# Side-chain replacements in a minibinder against a Knr4/Smi1-like protein

The target is a Knr4/Smi1-like domain-containing protein from Planctomycetia.

Target sequence: MSIFEEIEQLLNDLDAFIAGGQPEAMVGAAESKLGVSFPPSFREYLVRWGNISCDDLEYYGLTRNGDFDKGGVPNCVWFTMSKRTTVGLPHSLIVFRNINDEEYLCIDTDQALDNDERKIAIWDNIEREISQTLDVNFADFLLEELTEISDDA

Starting minibinder: MMKKYMLYIIFGSDGMYNEKLFKLPEDATPEEIKARAREEMLRIWESHFKDKYSPEEATLEIEEV

The two are predicted to dock like this:
């Protein structure tokens, strides 16, 4: 079973919302708009599910609206672009989760892992800096977080 | 039993588009569904749009999914 099949099983068990996968052309447009390359795990997430949520947890991604200047939440392209301007978010970061506007969970495209994957960074939105970098890719992070939610249920 | 809804929230005349999925018990009345949709809109407005748009100008569209 692939990690994405494991994640999908957890999403189903949690009765999570899956917004709907987006075509590769939309993912490519998102990369072009942000000026970054998405790691394979995030690419797969966008193609499979678009964006997902479970109770109070909301993972940003792509939405049906292809106009990233007028797409709001939970569009990760719009949110990331907005925060580059408003809080000085580094160009390398893709925001996929917002925790009370106090912390952003991000993919850091400057921090390499094996297999073209990228590390997770935590942006401290109070201090306006990266406070932590995690040596895991997006899929591993998502699986771990959903597993913790499932165990606490 | 829970029913799932997609809420589309559009701020401004030029269309700042947002989406939110939520669920309510299947016996929720239309009034309860609209109240929940407004609550979700107000959270998004407060968090992201309070400095640019009025919440009274939001267009809400609700779709059962």
């Amino acid at each position: 079973m692939s990690i994405f099949e494991e994640i999908e099983q957890l999403l189903n068990d949690l009765d999570a919302f899956i917004a709907g996968g987006q075509p590769e052309a939309m993912v490519g447009a998102a990369e072009s708009k942000l000026g970054v390359s998405f790691p394979p795990s995030f690419r797969e997430y966008l193609v499979r599910w678009g964006n997902i949520s479970c109770d109070d947890l909301e993972y940003y991604g792509l939405t049906r609206n292809g106009d990233f200047d007028k797409g709001g939440v939970p569009n990760c392209v719009w949110f990331t672009m907005s925060k580059r301007t408003t809080v000085g978010l580094p160009h390398s970061l893709i925001v996929f989760r917002n925790i009370n506007d106090e912390e952003y969970l991000c993919i850091d495209t400057d921090q390499a892992l094996d297999n073209d994957e990228r590390k997770i960074a935590i942006w401290d939105n109070i201090e306006r800096e990266i406070s932590q970098t995690l040596d895991v890719n997006f899929a591993d992070f998502l699986l771990e977080e959903l597993t913790e939610i499932s165990d606490d249920a | 039993m829970m029913k799932k809804y997609m809420l589309y929230i559009i701020f401004g005349s030029d269309g700042m588009y947002n989406e939110k999925l939520f669920k309510l018990p299947e016996d929720a009345t239309p009034e309860e569904i609209k109240a929940r949709a407004r609550e979700e809109m107000l959270r998004i407005w407060e968090s992201h749009f309070k400095d640019k748009y009025s919440p009274e100008e939001a267009t809400l569209e609700i779709e059962e999914v």

All structures and binding effects described here are predicted by computation rather than measured in a laboratory.

## Y17S+E19Y

Tyr17 and Glu19, in the binder's second strand, pair through their backbones with target Lys70, Gly72 and Val73. Their side chains rest on target Asn65 and Thr63, respectively. Replacing both is predicted to destabilize the complex, so the starting design remains the current lead.

The backbone pairing survives, and Ser17 and Tyr19 hydrogen-bond to target Asn65 and Asn51. However, binder Ile44 and His48 leave target Val73, which may cost more than the new bonds return.

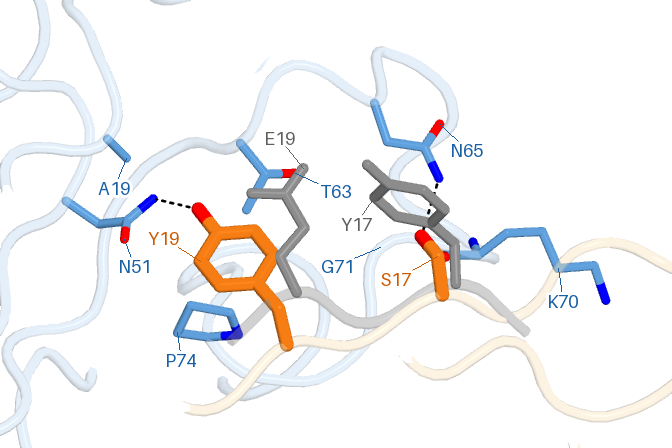
Y17S+E19Y near target Asn51, Thr63 and Asn65, with old side chains gray, new ones orange and target residues blue. Only one of the repeated predictions is pictured each time, with dashes for its possible hydrogen bonds; only those that persist from model to model count as bonds in the text.

## F49L

Phe49, in the binder's helix, lies against target Trp78. With leucine here, predicted affinity falls. Leu49 still reaches the tryptophan, but a branched aliphatic group probably matches its flat face less well than a ring does.

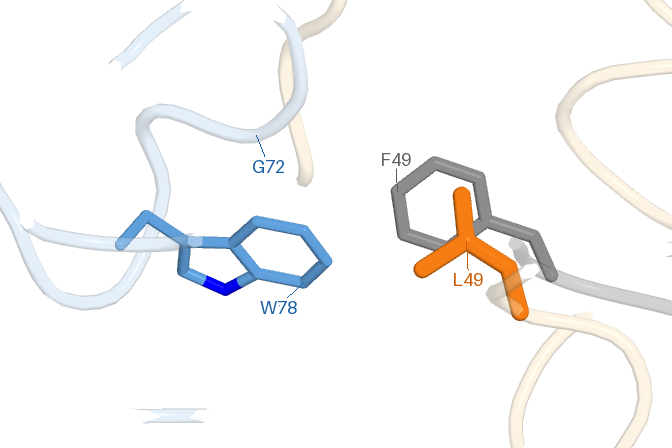
F49L beside target Gly72 and Trp78.

## I44V

Ile44, in the same helix, contacts target Val73. The predicted effect of shortening it to valine is negative. The contact persists, though with one carbon fewer the hydrophobic fit is presumably looser.

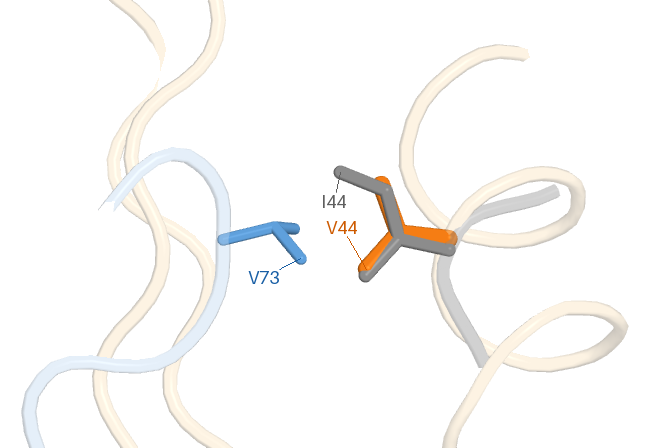
I44V beside target Val73.

## K20N

Binder Lys20, in the second strand, only grazes target Glu58. Asparagine is predicted to destabilize the complex severely, and no reliable binding arrangement emerges. So faint a contact does not explain this, although lost charge attraction or asparagine's poorer fit to a strand could contribute.

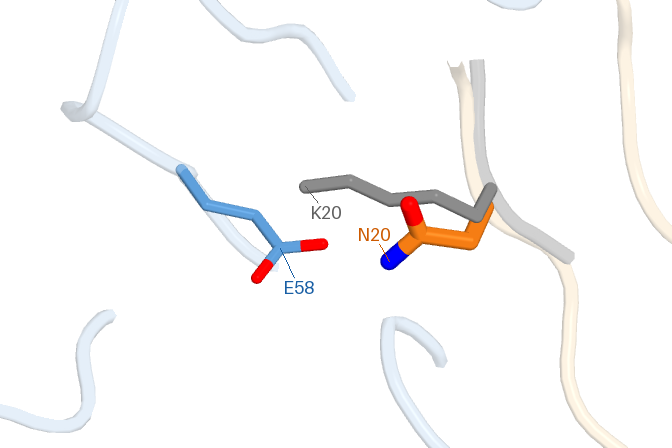
K20N near target Glu58.

## M16E+E19Y

In the second strand, Met16 lies against target Lys70 and Trp78, and Glu19 against target Thr63. Predicted affinity falls sharply for this candidate.

Tyr19 again bonds to target Asn51, while Glu16 scarcely reaches methionine's partners. A carboxylate is probably a poor substitute beside tryptophan, but the two replacements cannot be judged separately.

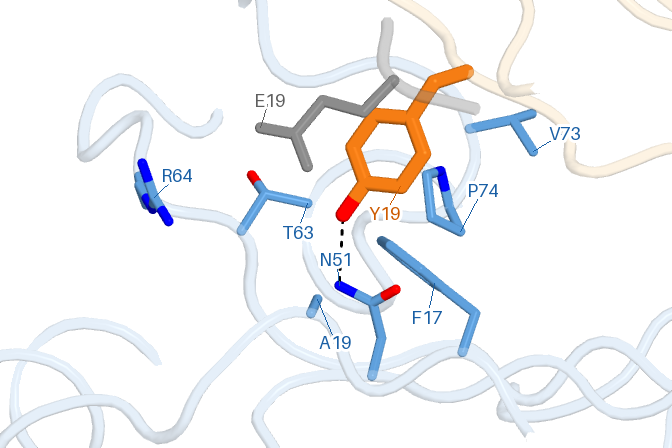
E19Y among target Phe17, Asn51, Thr63 and Pro74.

## K23N

Lys23, further along that strand, forms a salt bridge with target Asp15 and leans on target Phe17. Asparagine leaves predicted affinity essentially unchanged, and the lead keeps lysine. Asn23 retains the Phe17 contact without the salt bridge, suggesting that this charge pair adds little.

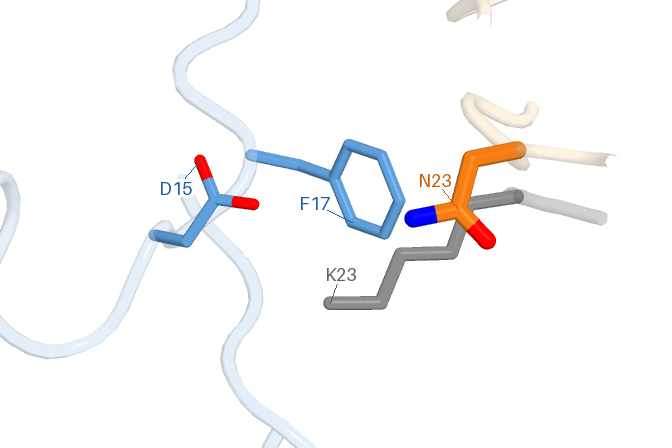
K23N beside target Asp15 and Phe17.

## F49V

This candidate puts valine in place of Phe49, the helix's contact with target Trp78. The predicted effect is strongly negative.

Val49 still touches Trp78, but binder Asn18 and Glu19 lose their packing against target Val73 and Thr63. Smaller than leucine, valine probably covers the tryptophan even less well and lets the neighboring strand shift.

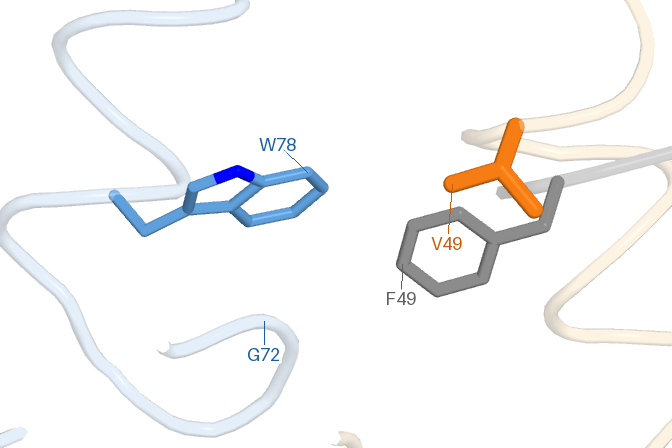
F49V beside target Gly72 and Trp78.

## Y8F

Tyr8, in the binder's first strand, just brushes target Arg64. Removing its hydroxyl is predicted to stabilize the complex, and this candidate becomes the current lead.

Phe8 now packs against Arg64, which also gains a salt bridge to binder Glu63 and a backbone hydrogen bond from binder Glu19. The hydroxyl may have kept the arginine from settling into this arrangement.

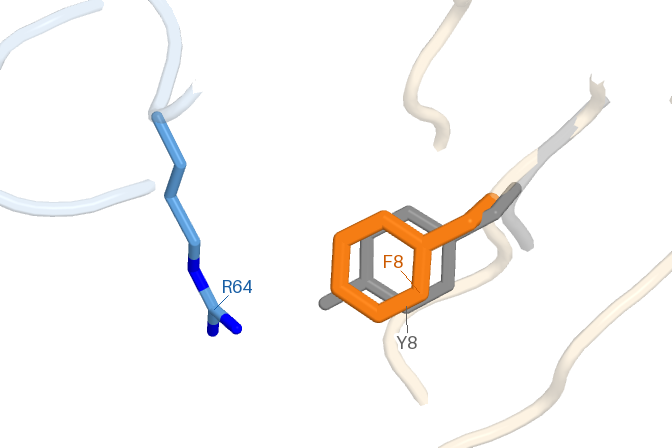
Y8F beside target Arg64.

## M6Q+V65Q

Met6, in the first strand, has only marginal contact with target Ala19, and the binder's terminal Val65 has no lasting partner. With glutamine at both, predicted affinity rises, and both replacements join the lead.

Gln6 hydrogen-bonds to target Arg64, Gln65 lightly touches target Ile18 and Ala19, and binder Lys4 gains packing on target Asp15. The new bond is a plausible source of the gain, though neither replacement is tested alone.

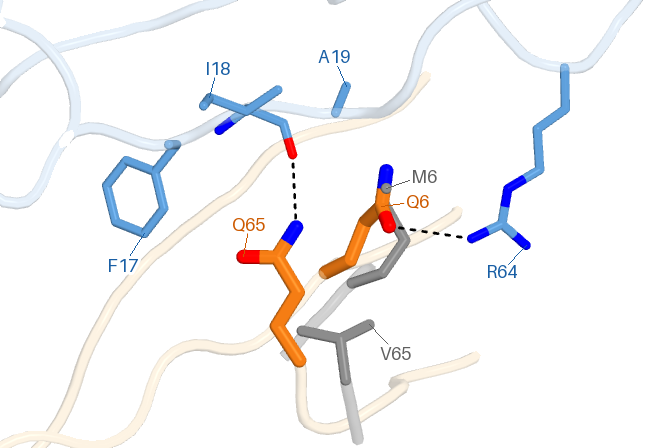
M6Q+V65Q near target Phe17, Ile18, Ala19 and Arg64.

## M16Y+E19R

In the lead, Met16 contacts target Lys70 and Trp78, while Glu19 rests on target Thr63 and bonds to the backbone of target Arg64. This pair is predicted to destabilize the complex greatly.

The binder finds no dependable placement. Charge reversal near Arg64, a bulky ring at position 16, or both may be responsible.

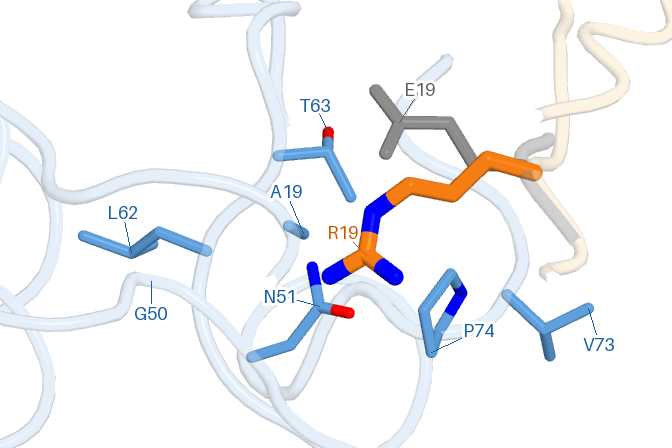
E19R, overlaid on the lead's pose, near target Asn51, Thr63 and Val73.

## G15R+E19K+Q65T

Binder Gly15 skims target Lys70, Glu19 lies by target Thr63 and Arg64, and Gln65 skims target Ile18 and Ala19. Together, the replacements have a large negative predicted effect.

The complex cannot be modelled with confidence. Positive charges introduced near Lys70 and Arg64 could be repelled, and the strand's start may need glycine's flexibility.

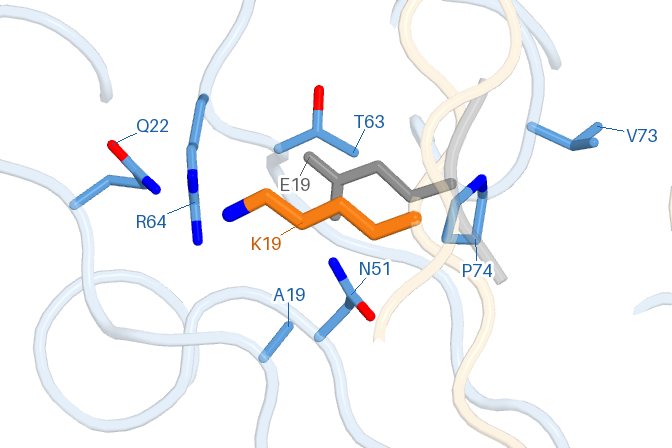
E19K, overlaid on the lead's pose, near target Thr63, Arg64 and Val73.

## Q6Y+L21I+K23R

Gln6 bonds to target Arg64, Leu21 covers target Phe17 and Ala19, and Lys23 meets target Asp15 and Phe17. Predicted affinity falls steeply when all three change.

Arg23 forms salt bridges with target Asp15 and Asp55, and Tyr6 packs on Phe17 and Arg64. Yet position 6 loses its hydrogen bond, Ile21 misses Ala19, and binder Lys4 and Phe8 lose packing. The added charge pairing apparently cannot offset the disturbed fit.

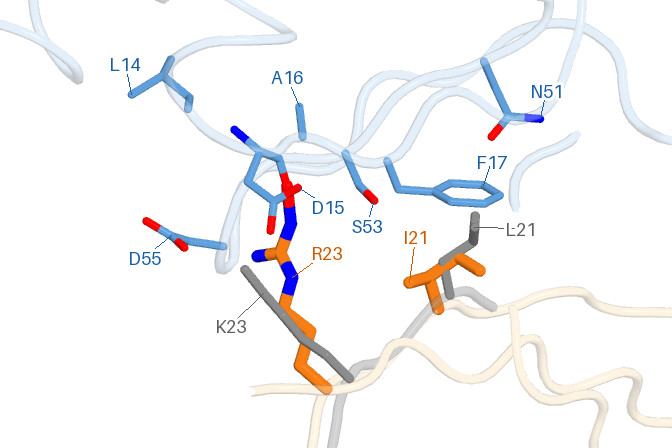
L21I+K23R near target Asp15, Phe17 and Asp55.

## M16W+K20L+K23L

Along the second strand, Met16 touches target Lys70 and Trp78, Lys20 approaches target Glu58, and Lys23 pairs with target Asp15. The predicted effect is severely negative, with no trustworthy model of the complex.

Tryptophan may crowd position 16, and both lysines are removed from near acidic residues. Since K23N is tolerated, suspicion falls more on the other two positions.

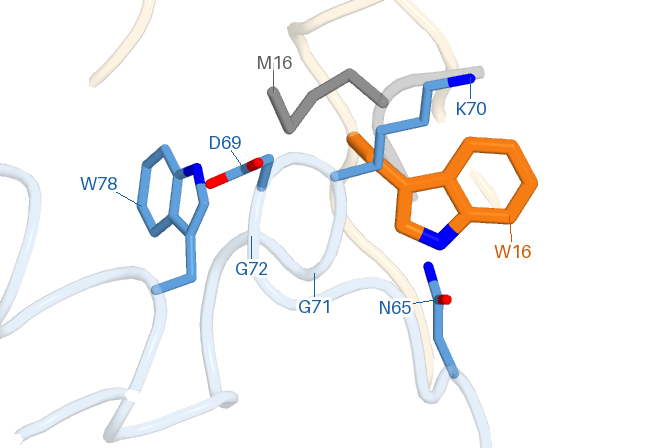
M16W near target Lys70, Gly72 and Trp78.

## M16E+F49Y

Binder Met16 and Phe49 both lie against target Trp78, one from the strand and one from the helix. Changing them together is predicted to destabilize the complex markedly.

Glu16 no longer contacts the tryptophan, and Tyr49 hardly does. Uncovering this ring probably drives the loss, but tyrosine's own share is unknown.

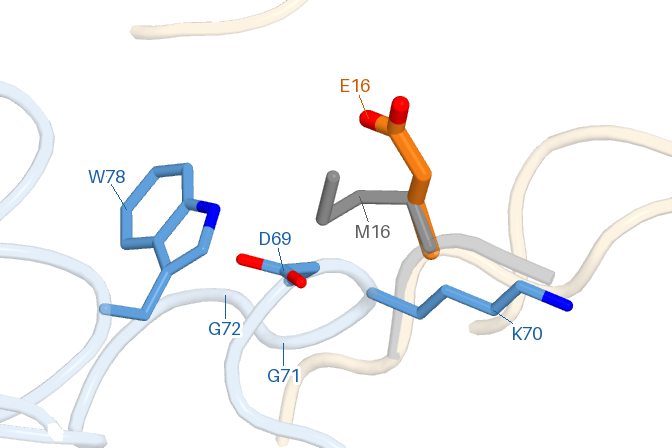
M16E near target Lys70, Gly71 and Trp78.

## F8Y+M16G

This candidate restores the hydroxyl on Phe8, beside target Arg64, and strips Met16 of the side chain touching target Lys70 and Trp78. Predicted affinity falls a long way.

Gly16 offers only a backbone bond to Lys70. Tyr8 still packs on Arg64, but binder Gln6 and Glu19 lose their bonds to that residue. Both patches probably suffer.

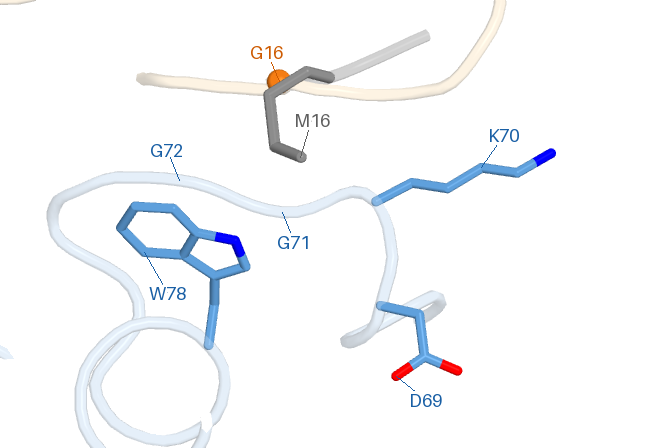
M16G near target Lys70 and Trp78.

## F8Y+L21P+Q65I

Phe8 rests on target Arg64, Leu21 on target Phe17 and Ala19, and Gln65 near target Ile18. The predicted effect is heavily negative, and the binder's position becomes uncertain.

Proline is the likeliest cause, since it lacks a backbone NH and tends to break strands, though the other replacements may contribute.

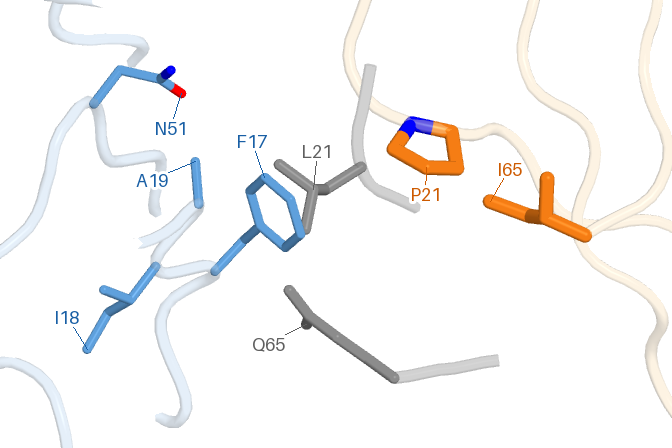
L21P+Q65I near target Phe17, Ile18 and Ala19.

## F8S

Serine replaces the ring of binder Phe8, which lies against target Arg64. Predicted affinity holds about level, and the lead keeps phenylalanine.

Ser8 has no stable target contact, and the bonds from binder Gln6 and Glu19 to Arg64 disappear, so the contacts do not explain this tolerance. The earlier gain may owe more to removing tyrosine than to phenylalanine's packing.

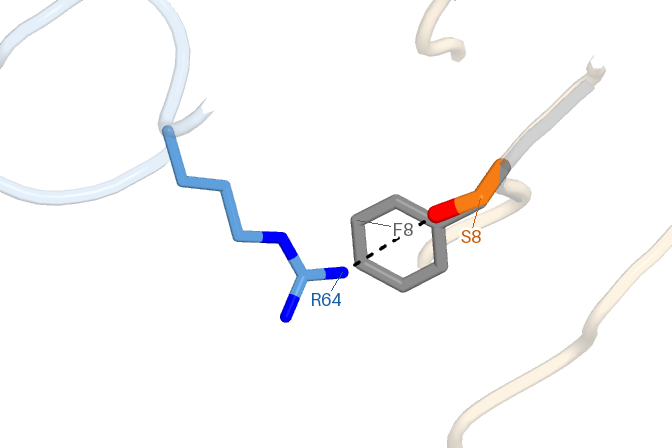
F8S beside target Arg64.

## K34Q+R43P+F49H

All three positions lie in the binder's helix. Lys34 and Arg43 make no sustained target contact, while Phe49 meets target Trp78. The combination is predicted to stabilize the complex and becomes the current lead.

His49 keeps a flat ring against the tryptophan, and Gln34 and Pro43 stay clear of the target. Histidine may suit this site, or the others may act through charge or helix shape; the credit cannot be assigned.

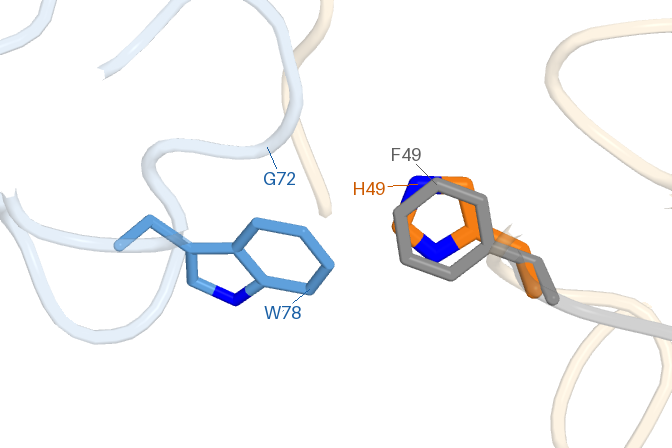
F49H beside target Gly72 and Trp78.

## L21A+H49L

Binder Leu21 spans target Phe17 and Ala19, and His49 contacts target Trp78. With alanine and leucine in their places, predicted affinity falls, and the lead stands.

Ala21 reaches Phe17 but not Ala19, while Leu49 stays on Trp78. Reduced hydrophobic cover and the loss of the ring probably both count, the latter in keeping with F49L.

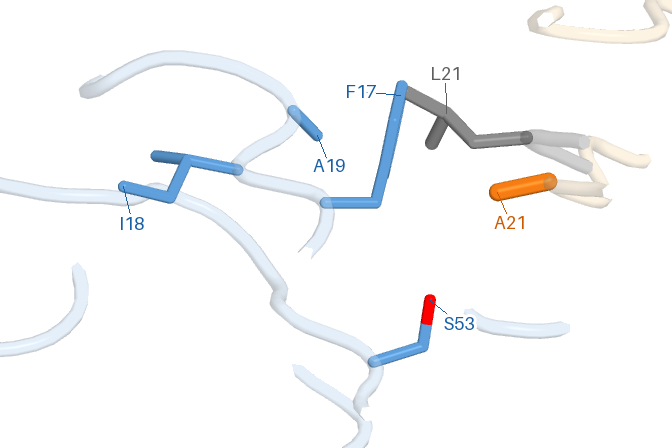
L21A near target Phe17, Ile18 and Ala19.

## The final design and what the target favors

The best design carries M6Q+Y8F+K34Q+R43P+F49H+V65Q. Its predicted affinity is far above that of the start, and its interface is modelled with confidence.

Final minibinder: MMKKYQLFIIFGSDGMYNEKLFKLPEDATPEEIQARAREEMLPIWESHHKDKYSPEEATLEIEEQ

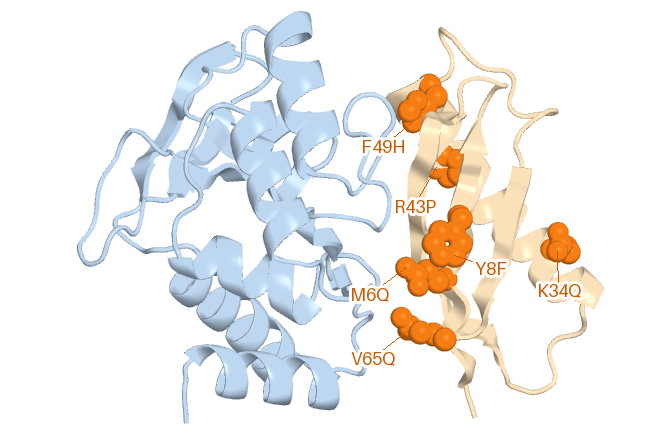
The whole final complex, with the target pale blue, the binder pale orange and side chains that differ from the start as orange spheres.

The predictions favor a binder strand whose residues 17 to 19 pair with the backbone of target Lys70, Gly72 and Val73. Around it, target Trp78 is best served by methionine at binder position 16 and a flat ring, histidine or phenylalanine, at 49. Target Val73 prefers isoleucine to valine at 44, and leucine at 21 covers target Phe17 and Ala19.

Near target Arg64, the favored set is glutamine at 6, glutamate at 19 and 63, and phenylalanine rather than tyrosine at 8, where serine is also tolerated. Lys20 is worth keeping despite its faint contact, whereas the salt bridge from position 23 appears dispensable.

The predictions argue against leucine or valine at 49 and asparagine at 20. On evidence from combined replacements only, they also disfavor glutamate, glycine or large aromatics at 16, tyrosine or positive charge at 19, and proline within the pairing strand.